# Recognition of a bacterial peroxiredoxin by a minibinder

The target is a bacterial thioredoxin-dependent peroxiredoxin.

Target sequence: MSEPPVLPDFELPATGNQRFRLSAFKGHPFVLYFYPKDNTPGCTDQGMQFRDLHKEFTKLKVAVFGVSRDSVAAHEKFKAKFGFPFELLSDEDEEICQGFAVIKMKNMYGKKVRGIERSTFVIDRTGRIAREWRGVKVPGHAQEVLDFVKSAGL

Starting minibinder: EEEGFSPEQRAERAAVMQQFQDAFDKNKPDYIRLAKERGLSDEEIAGLLKYFIYQSSDPSVEAFEALLNEILN

A model of the two together, with the target as the first chain:
């Protein structure tokens, strides 16, 4: 149907003593997954699944990046602890999380709890969102993303 | 024939998830006690424990109490 718009450029601190900049990835599709917090059970499981499938993403020339509001220093420890072969991006100010609309208020016992709704985006070579998943449940998800990437002609 | 994960990879993830569960289970009686002191029902406690176990990097009783204070003001 209609093409989604090209994403506005942005930059975030990244593990590996580097910065991620969207415009540097023109011509290079990638997965950008947003997760609530380093070193939690769900986020560790998700990261390990992307790690264990990473060779398949690499064969397809599709990079993987994870994003949370943790500092880059926390990300370095998390990445090192579980051996993630991909970089983690630090959005401490929530600017990029808000730009992707992944901050949600969840109703918990009559109180609202604010945080990242687990979400995954596949960005094509032109800088457009080719697919997104919101409200992600971790079981089966990394494989589902890989299956999409295999079929999509990014 | 495998759906992208080897038996060894699945076993590693299961072991890591069990380590998280064990750490939280050790303190679960204290979480329940604190939540009851703050007036939460059994159903509210069950839901809050699911949230805390999957969303917290720190299984300490102090971290759970901080979460309670945050959500209850």
């Amino acid at each position: 149907m209609s093409e989604p718009p090209v994403l506005p450029d942005f930059e975030l601190p990244a593990t590996g003593n580097q910065r991620f900049r969207l415009s540097a990835f023109k011509g290079h599709p990638f997965v950008l997954y947003f997760y609530p917090k380093d070193n939690t059970p769900g986020c560790t499981d998700q990261g390990m699944q992307f790690r264990d499938l990473h060779k398949e993403f690499t064969k397809l020339k599709v990079a993987v990046f994870g994003v949370s509001r943790d500092s880059v220093a926390a990300h370095e420890k998390f990445k090192a602890k579980f051996g993630f072969p991909f970089e983690l991006l630090s959005d401490e100010d929530e600017e990029i999380c808000q730009g992707f609309a992944v901050i949600k208020m969840k109703n918990m016992y009559g109180k609202k709890v604010r945080g990242i709704e687990r979400s995954t985006f596949v960005i094509d070579r032109t800088g457009r969102i080719a697919r997104e998943w919101r409200g992600v449940k971790v079981p089966g998800h990394a494989q589902e993303v890989l299956d999409f990437v295999k079929s999509a002609g990014l | 024939e495998e759906e992208g994960f080897s038996p060894e990879q699945r076993a590693e993830r299961a072991a890591v998830m069990q380590q998280f569960q064990d750490a939280f289970d050790k303190n679960k009686p204290d979480y329940i006690r604190l939540a009851k002191e703050r007036g939460l029902s059994d159903e509210e406690i069950a839901g809050l424990l699911k949230y805390f176990i999957y969303q917290s990097s720190d299984p300490s009783v102090e971290a759970f109490e901080a979460l309670l204070n945050e959500i209850l003001n």

All structures and binding effects described here are predicted by computation, and none is an experimental observation.

## 1. F5L and E44L

If F5L and E44L are introduced, the predicted verdict for binding is impairment, so the starting design remains the incumbent. In the binder's opening loop, Phe5 rests on target Gln49, Asp52 and Leu53, and the smaller leucine lets go of Gln49. Leu44, in helix 2, meets target Tyr109 as the glutamate does. Elsewhere, binder Glu12 parts from target Met48, and binder Ile71 from target Lys111. These losses may outweigh a new backbone hydrogen bond between binder Tyr54 and target Gly42.

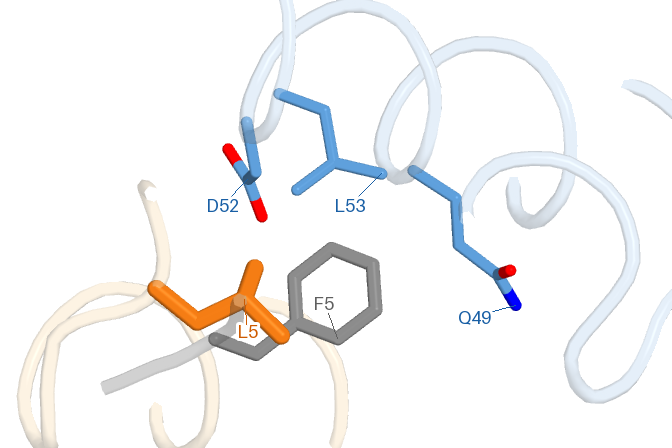
F5L beside target Gln49, Asp52 and Leu53, with the old side chain gray, the new one orange and target residues blue. The close-ups each come from a single predicted structure, whose polar contacts are dashed; only those that persist from model to model count as bonds in the text.

## 2. E12Y and Y54F

Swap in E12Y and Y54F and the design ends up a far weaker binder in the model. In the incumbent, Glu12 of helix 1 forms a salt bridge with target Arg51 and lies against Met48, while binder Tyr54 only grazes target Thr40, Pro41 and Gly42. Tyrosine cannot supply the charge that Arg51 pairs with, which is a plausible cause, but the mutant cannot be placed reliably and neither change is isolated.

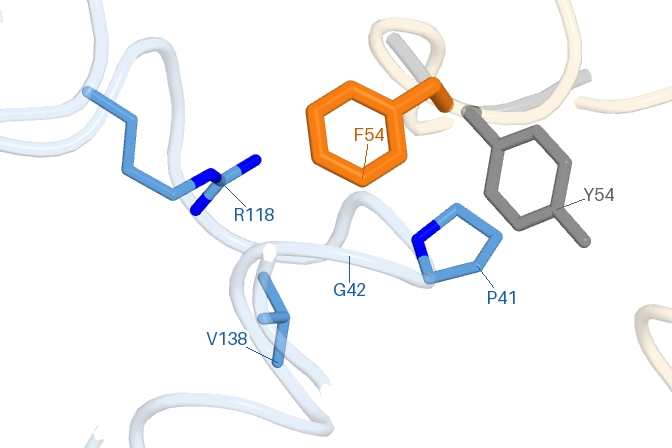
Y54F with target Pro41, Gly42, Arg118 and Val138.

## 3. F5Y and V16Y

The F5Y/V16Y mutant looks, in prediction, like a worse binder than the incumbent. Tyr5 keeps the phenylalanine's contacts and adds a hydrogen bond to the backbone of target Gln49. In helix 1, Tyr16 trades the valine's contact with target Met48 for Thr44 and Phe82, hydrogen bonding to the threonine. Binder Met17 and Phe20 both lose target Thr44, and Phe20 also loses Asn39, suggesting that the large ring at position 16 displaces its neighbours.

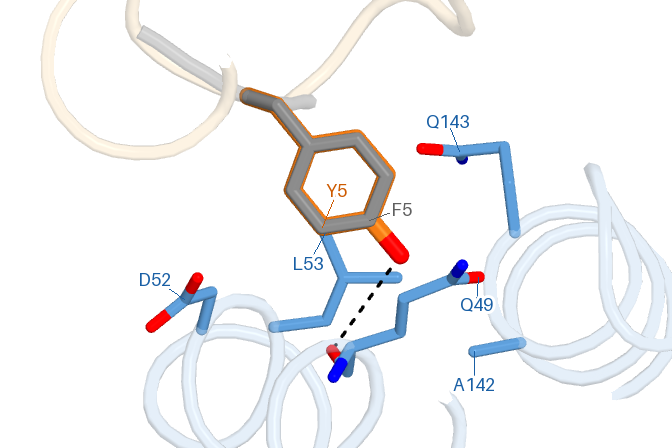
F5Y with target Gln49, Asp52, Leu53, Ala142 and Gln143.

## 4. F5M and R13K

If F5M and R13K are introduced, binding is expected to be severely impaired. The incumbent's Arg13, in helix 1, bridges target Asp45 and Asp52 while lying along Met48 and Gln49. Lysine retains the charge but lacks the broad guanidinium group that can span carboxylates, and methionine removes the flat ring at position 5. Either loss could matter, and the mutant yields no trustworthy complex to inspect.

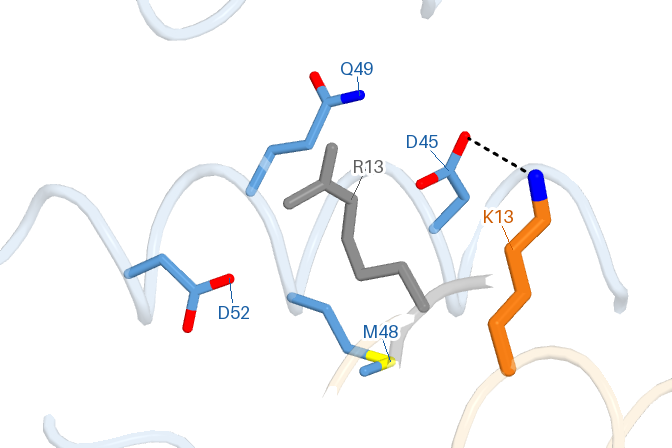
R13K with target Asp45, Met48, Gln49 and Asp52.

## 5. I71L

Swap in I71L and the design is predicted to bind much like the incumbent, which stays in place. Ile71, in helix 3, contacts target Met108 and Lys111. Leucine keeps Met108 and exchanges Lys111 for Tyr109, which binder Leu72 now also reaches. This patch seems to accept either branching pattern in a hydrophobic side chain.

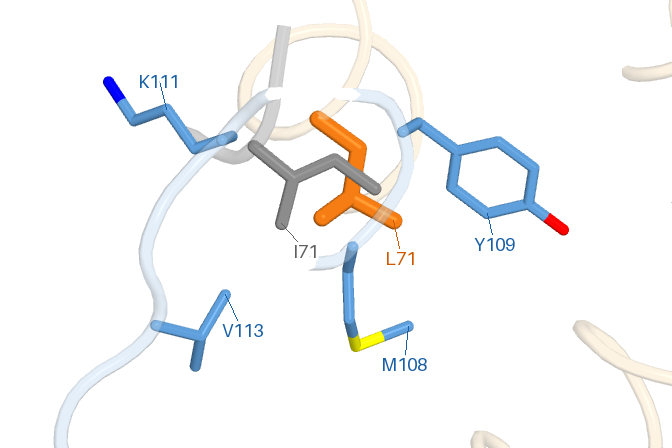
I71L with target Met108, Tyr109, Lys111 and Val113.

## 6. F5Q and N73Y

As modelled, the F5Q/N73Y mutant looks like a worse binder than the incumbent. Gln5 retains target Leu53 but gives up Gln49 and Asp52, and the terminal Tyr73 finds no lasting partner. Helix 1 also loosens: Arg13 loses its salt bridge to target Asp45, Glu12 leaves target Met48, and Met17 leaves target Thr44. A new contact between binder Tyr54 and target Gly42 apparently does not compensate.

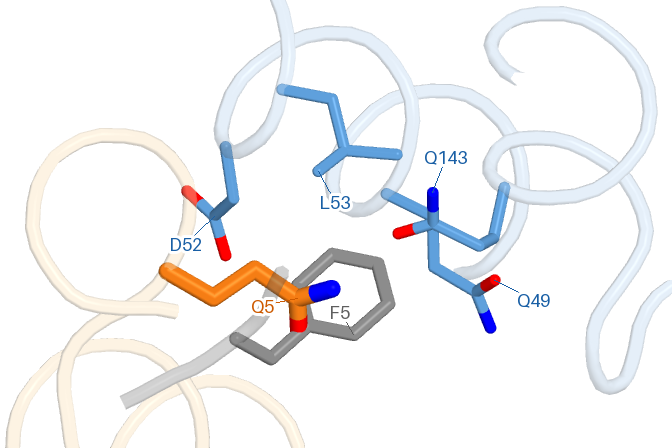
F5Q with target Gln49, Asp52, Leu53 and Gln143.

## 7. K50E

If K50E is introduced, the computed verdict is essentially no change, and the incumbent keeps its lysine. Neither side chain at this helix 2 position engages the target consistently, which probably explains why even a charge reversal makes so little difference.

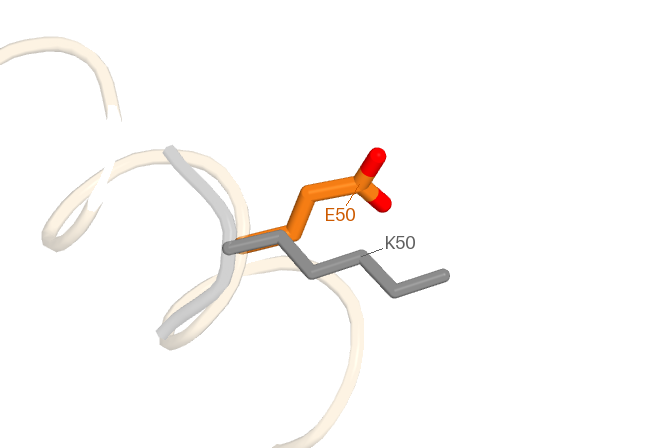
K50E, with no target residue near enough to be drawn.

## 8. N73Y

Swap in N73Y alone and predicted binding ends up level with the incumbent's, so the change is not kept. Asn73 just brushes target Lys111, tyrosine settles against nothing, and binder Ile71 slips away from Lys111 at no evident cost. The indifference of this chain end points to F5Q as the damaging change in mutant 6.

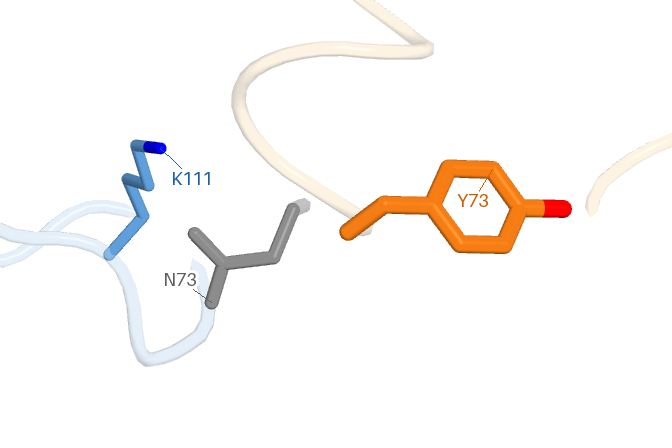
N73Y with target Lys111.

## 9. L48I and I53F

The L48I/I53F mutant looks like a better binder in the model and becomes the incumbent. Both changes lie in helix 2. Ile48 preserves the leucine's packing against target Met108 and Tyr109, though its backbone no longer hydrogen bonds to Tyr109. Where Ile53 scarcely reaches target Pro41, Phe53 rests against it. Aromatic faces pair well with proline rings, making this an attractive explanation, although the changes are not tested separately.

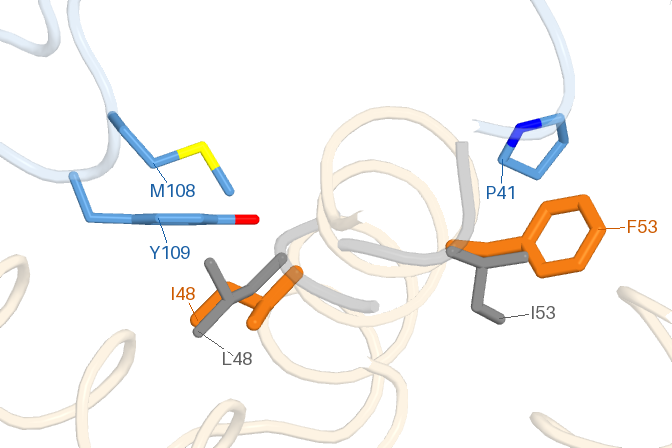
L48I and I53F with target Pro41, Met108 and Tyr109.

## 10. E12M and I48R

If E12M and I48R are introduced, the prediction is severe impairment, with no dependable bound structure. The incumbent's contacts suggest why. Methionine cannot replace the salt bridge from Glu12 to target Arg51, and arginine brings a long, charged side chain to where Ile48 meets the largely nonpolar surface of target Met108 and Tyr109.

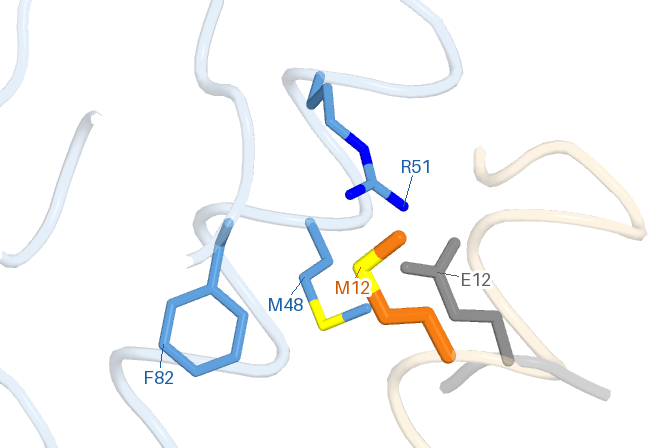
E12M with target Met48, Arg51 and Phe82, the mutant overlaid on the earlier design's pose.

## 11. F5L and E44W

Swap in F5L and E44W and the result is expected to be a far weaker binder. In the incumbent, Glu44 leans on target Tyr109 and hydrogen bonds to it through the binder's backbone. Bulky tryptophan may upset that fit, while Leu5 offers less surface to target Gln49, Asp52 and Leu53. The mutant's placement is too uncertain to confirm either idea.

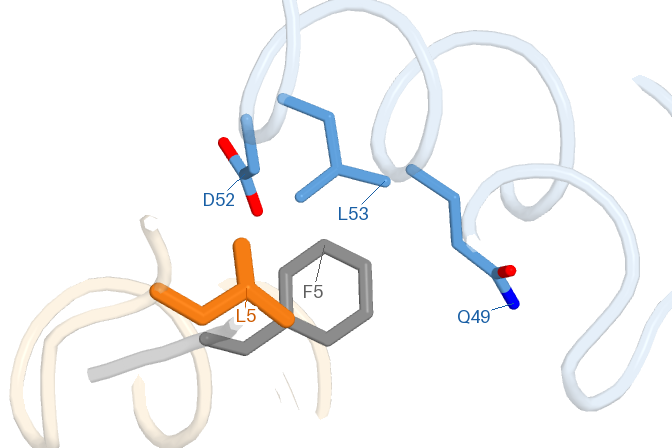
F5L with target Gln49, Asp52 and Leu53.

## 12. E3K and I71L

By prediction, the E3K/I71L mutant looks like a better binder than the incumbent, and both changes are carried forward. In the opening loop, Glu3 only skims target Gln143, whereas Lys3 lies against it and forms a salt bridge with Asp147. Leu71 contacts target Met108 and Tyr109, as Ile71 does in this background, while binder Ile48 loses Met108. Since I71L is neutral in mutant 5, the new charge pair is the likelier contributor, though that comparison involves an earlier incumbent.

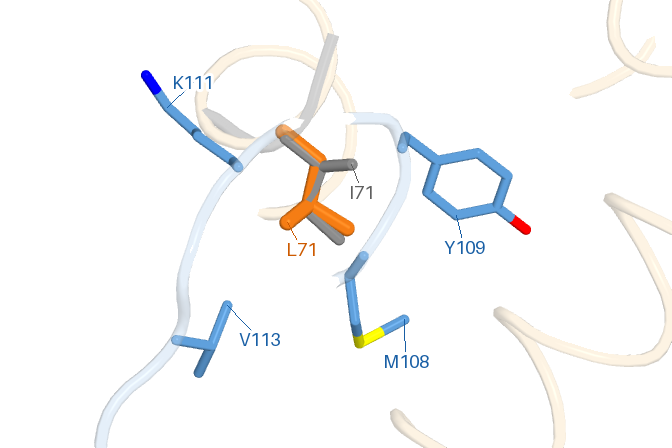
I71L with target Met108, Tyr109, Lys111 and Val113, the earlier binder overlaid on the mutant's pose.

## 13. K3E and V16I

If K3E and V16I are introduced, the modelled verdict is impairment. Restoring Glu3 replaces the salt bridge to target Asp147 with a close approach of like charges. Ile16 touches target Met48 and Phe82, as the incumbent's valine does, but binder Glu12 loses target Met48 and binder Met17 loses target Thr44. Repulsion and crowding may both contribute, despite a new hydrogen bond from binder Gln9 to the backbone of target Asp52.

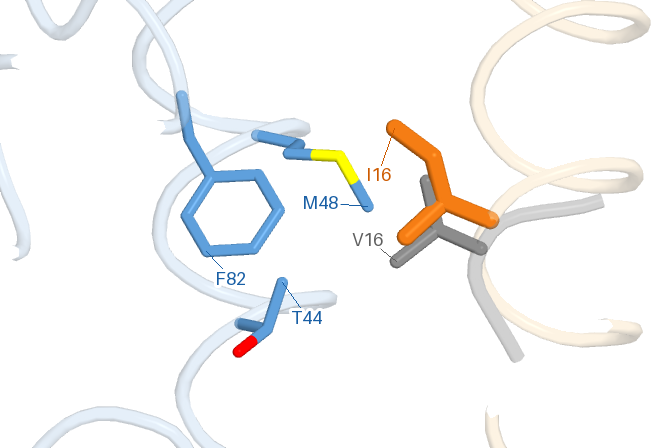
V16I with target Thr44, Met48 and Phe82.

## 14. L72I and N73Q

Swap in L72I and N73Q and the design should, by computation, bind about as well as the incumbent, so neither is adopted. At the end of helix 3, Ile72 gives up the leucine's contact with target Tyr109 and merely grazes Lys111, as does either amide at position 73. Binder Ile48 regains target Met108, perhaps balancing the loss.

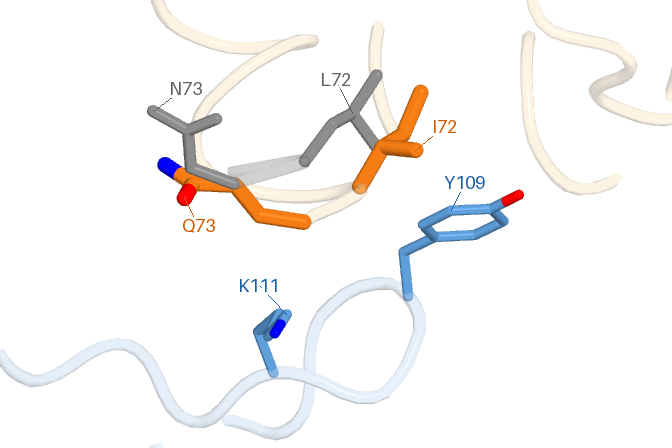
L72I and N73Q with target Tyr109 and Lys111.

## 15. Y54E

The Y54E mutant looks like a better binder in prediction and takes over as the incumbent. Tyrosine and glutamate at this helix 2 position both make only glancing contact with target Thr40 and Pro41. The gain belongs to this single change, but the contacts do not explain it.

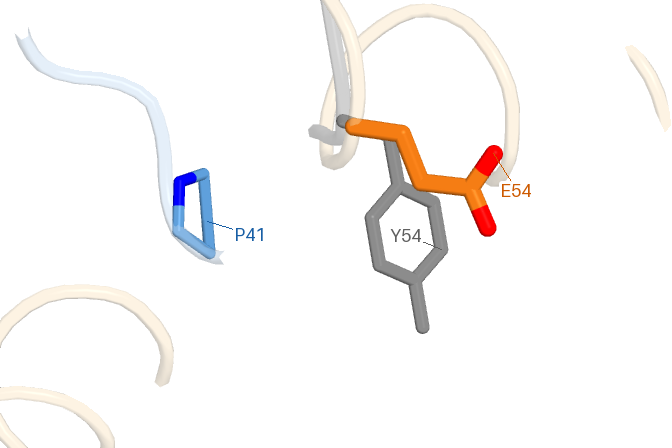
Y54E with target Pro41.

## 16. F20W and F53W

If F20W and F53W are introduced, binding is predicted to suffer. Trp20, in helix 1, covers target Asn39, Thr40, Pro41 and Thr44 just as Phe20 does, and Trp53 keeps the contact with Pro41. The larger rings gain no partners and may fit less comfortably, although the contacts themselves reveal no cause.

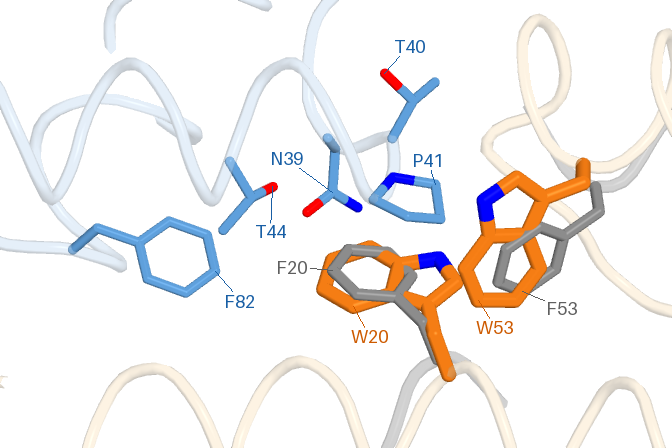
F20W and F53W with target Asn39, Thr40, Pro41, Thr44 and Phe82.

## 17. E44P and F53P

Swap in E44P and F53P and the modelled binder ends up weaker. Pro44 still meets target Tyr109 but lacks the backbone hydrogen bond, and Pro53 hardly reaches target Thr40 and Pro41. Binder Leu71 and Leu72 also lose Tyr109. Proline has no amide hydrogen and tends to bend helices, so distortion of helix 2 may compound the lost packing.

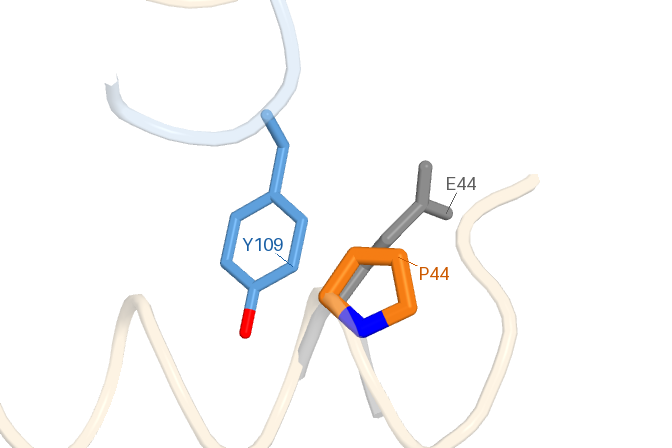
E44P with target Tyr109.

## 18. F5Y

In the model, the F5Y mutant looks like neither a better nor a worse binder than the incumbent, and Phe5 stays. Tyrosine preserves the contacts with target Gln49, Asp52 and Leu53, and its hydrogen bond to the Gln49 backbone may only repay the cost of removing the hydroxyl from water. This tolerance implicates V16Y in mutant 3, albeit in a different background.

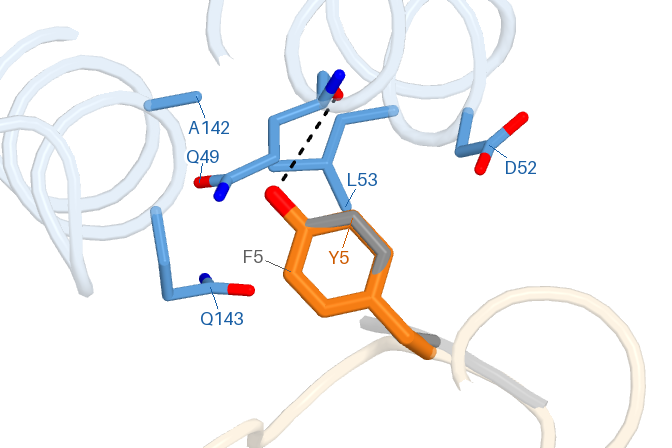
F5Y beside target Gln49, Asp52, Leu53, Ala142 and Gln143.

## The best design and what the target favors

Mutant 15 ranks highest in the series. It carries E3K, L48I, I53F, Y54E and I71L, has a confidently modelled interface, and is predicted to bind far better than the starting design.

Final sequence: EEKGFSPEQRAERAAVMQQFQDAFDKNKPDYIRLAKERGLSDEEIAGILKYFFEQSSDPSVEAFEALLNELLN

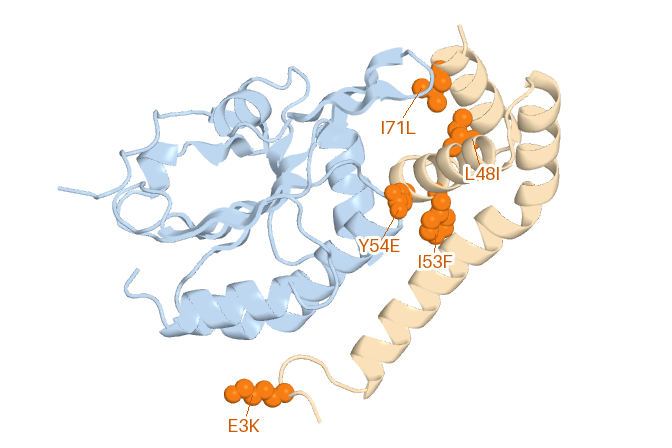
The whole final complex, with the target pale blue, the binder pale orange and side chains that differ from the start as orange spheres.

The predictions favor charges that complement the target: binder Glu12 opposite Arg51, binder Arg13 between Asp45 and Asp52, and probably binder Lys3 beside Asp147. They favor phenylalanine or tyrosine at position 5, covering target Gln49, Asp52 and Leu53. A compact Val16 appears to leave room for Met17 and Phe20, which join Phe53 around target Pro41. Nearby, position 54 does better with glutamate than tyrosine, for reasons unresolved.

At the target's Met108 and Tyr109 patch, the favored design supplies hydrophobic packing from Ile48, Tyr51, Leu71 and Leu72, plus a backbone hydrogen bond from Glu44. Binder positions 50 and 73 tolerate the replacements tried.

The predictions disfavor mutants with a nonaromatic residue at binder position 5, an uncharged one at 12, lysine at 13, added bulk at 16, arginine at 48, tryptophan at 20, 44 or 53, or prolines in helix 2. Each of these is tested alongside another change, so the warnings apply most firmly to the combinations.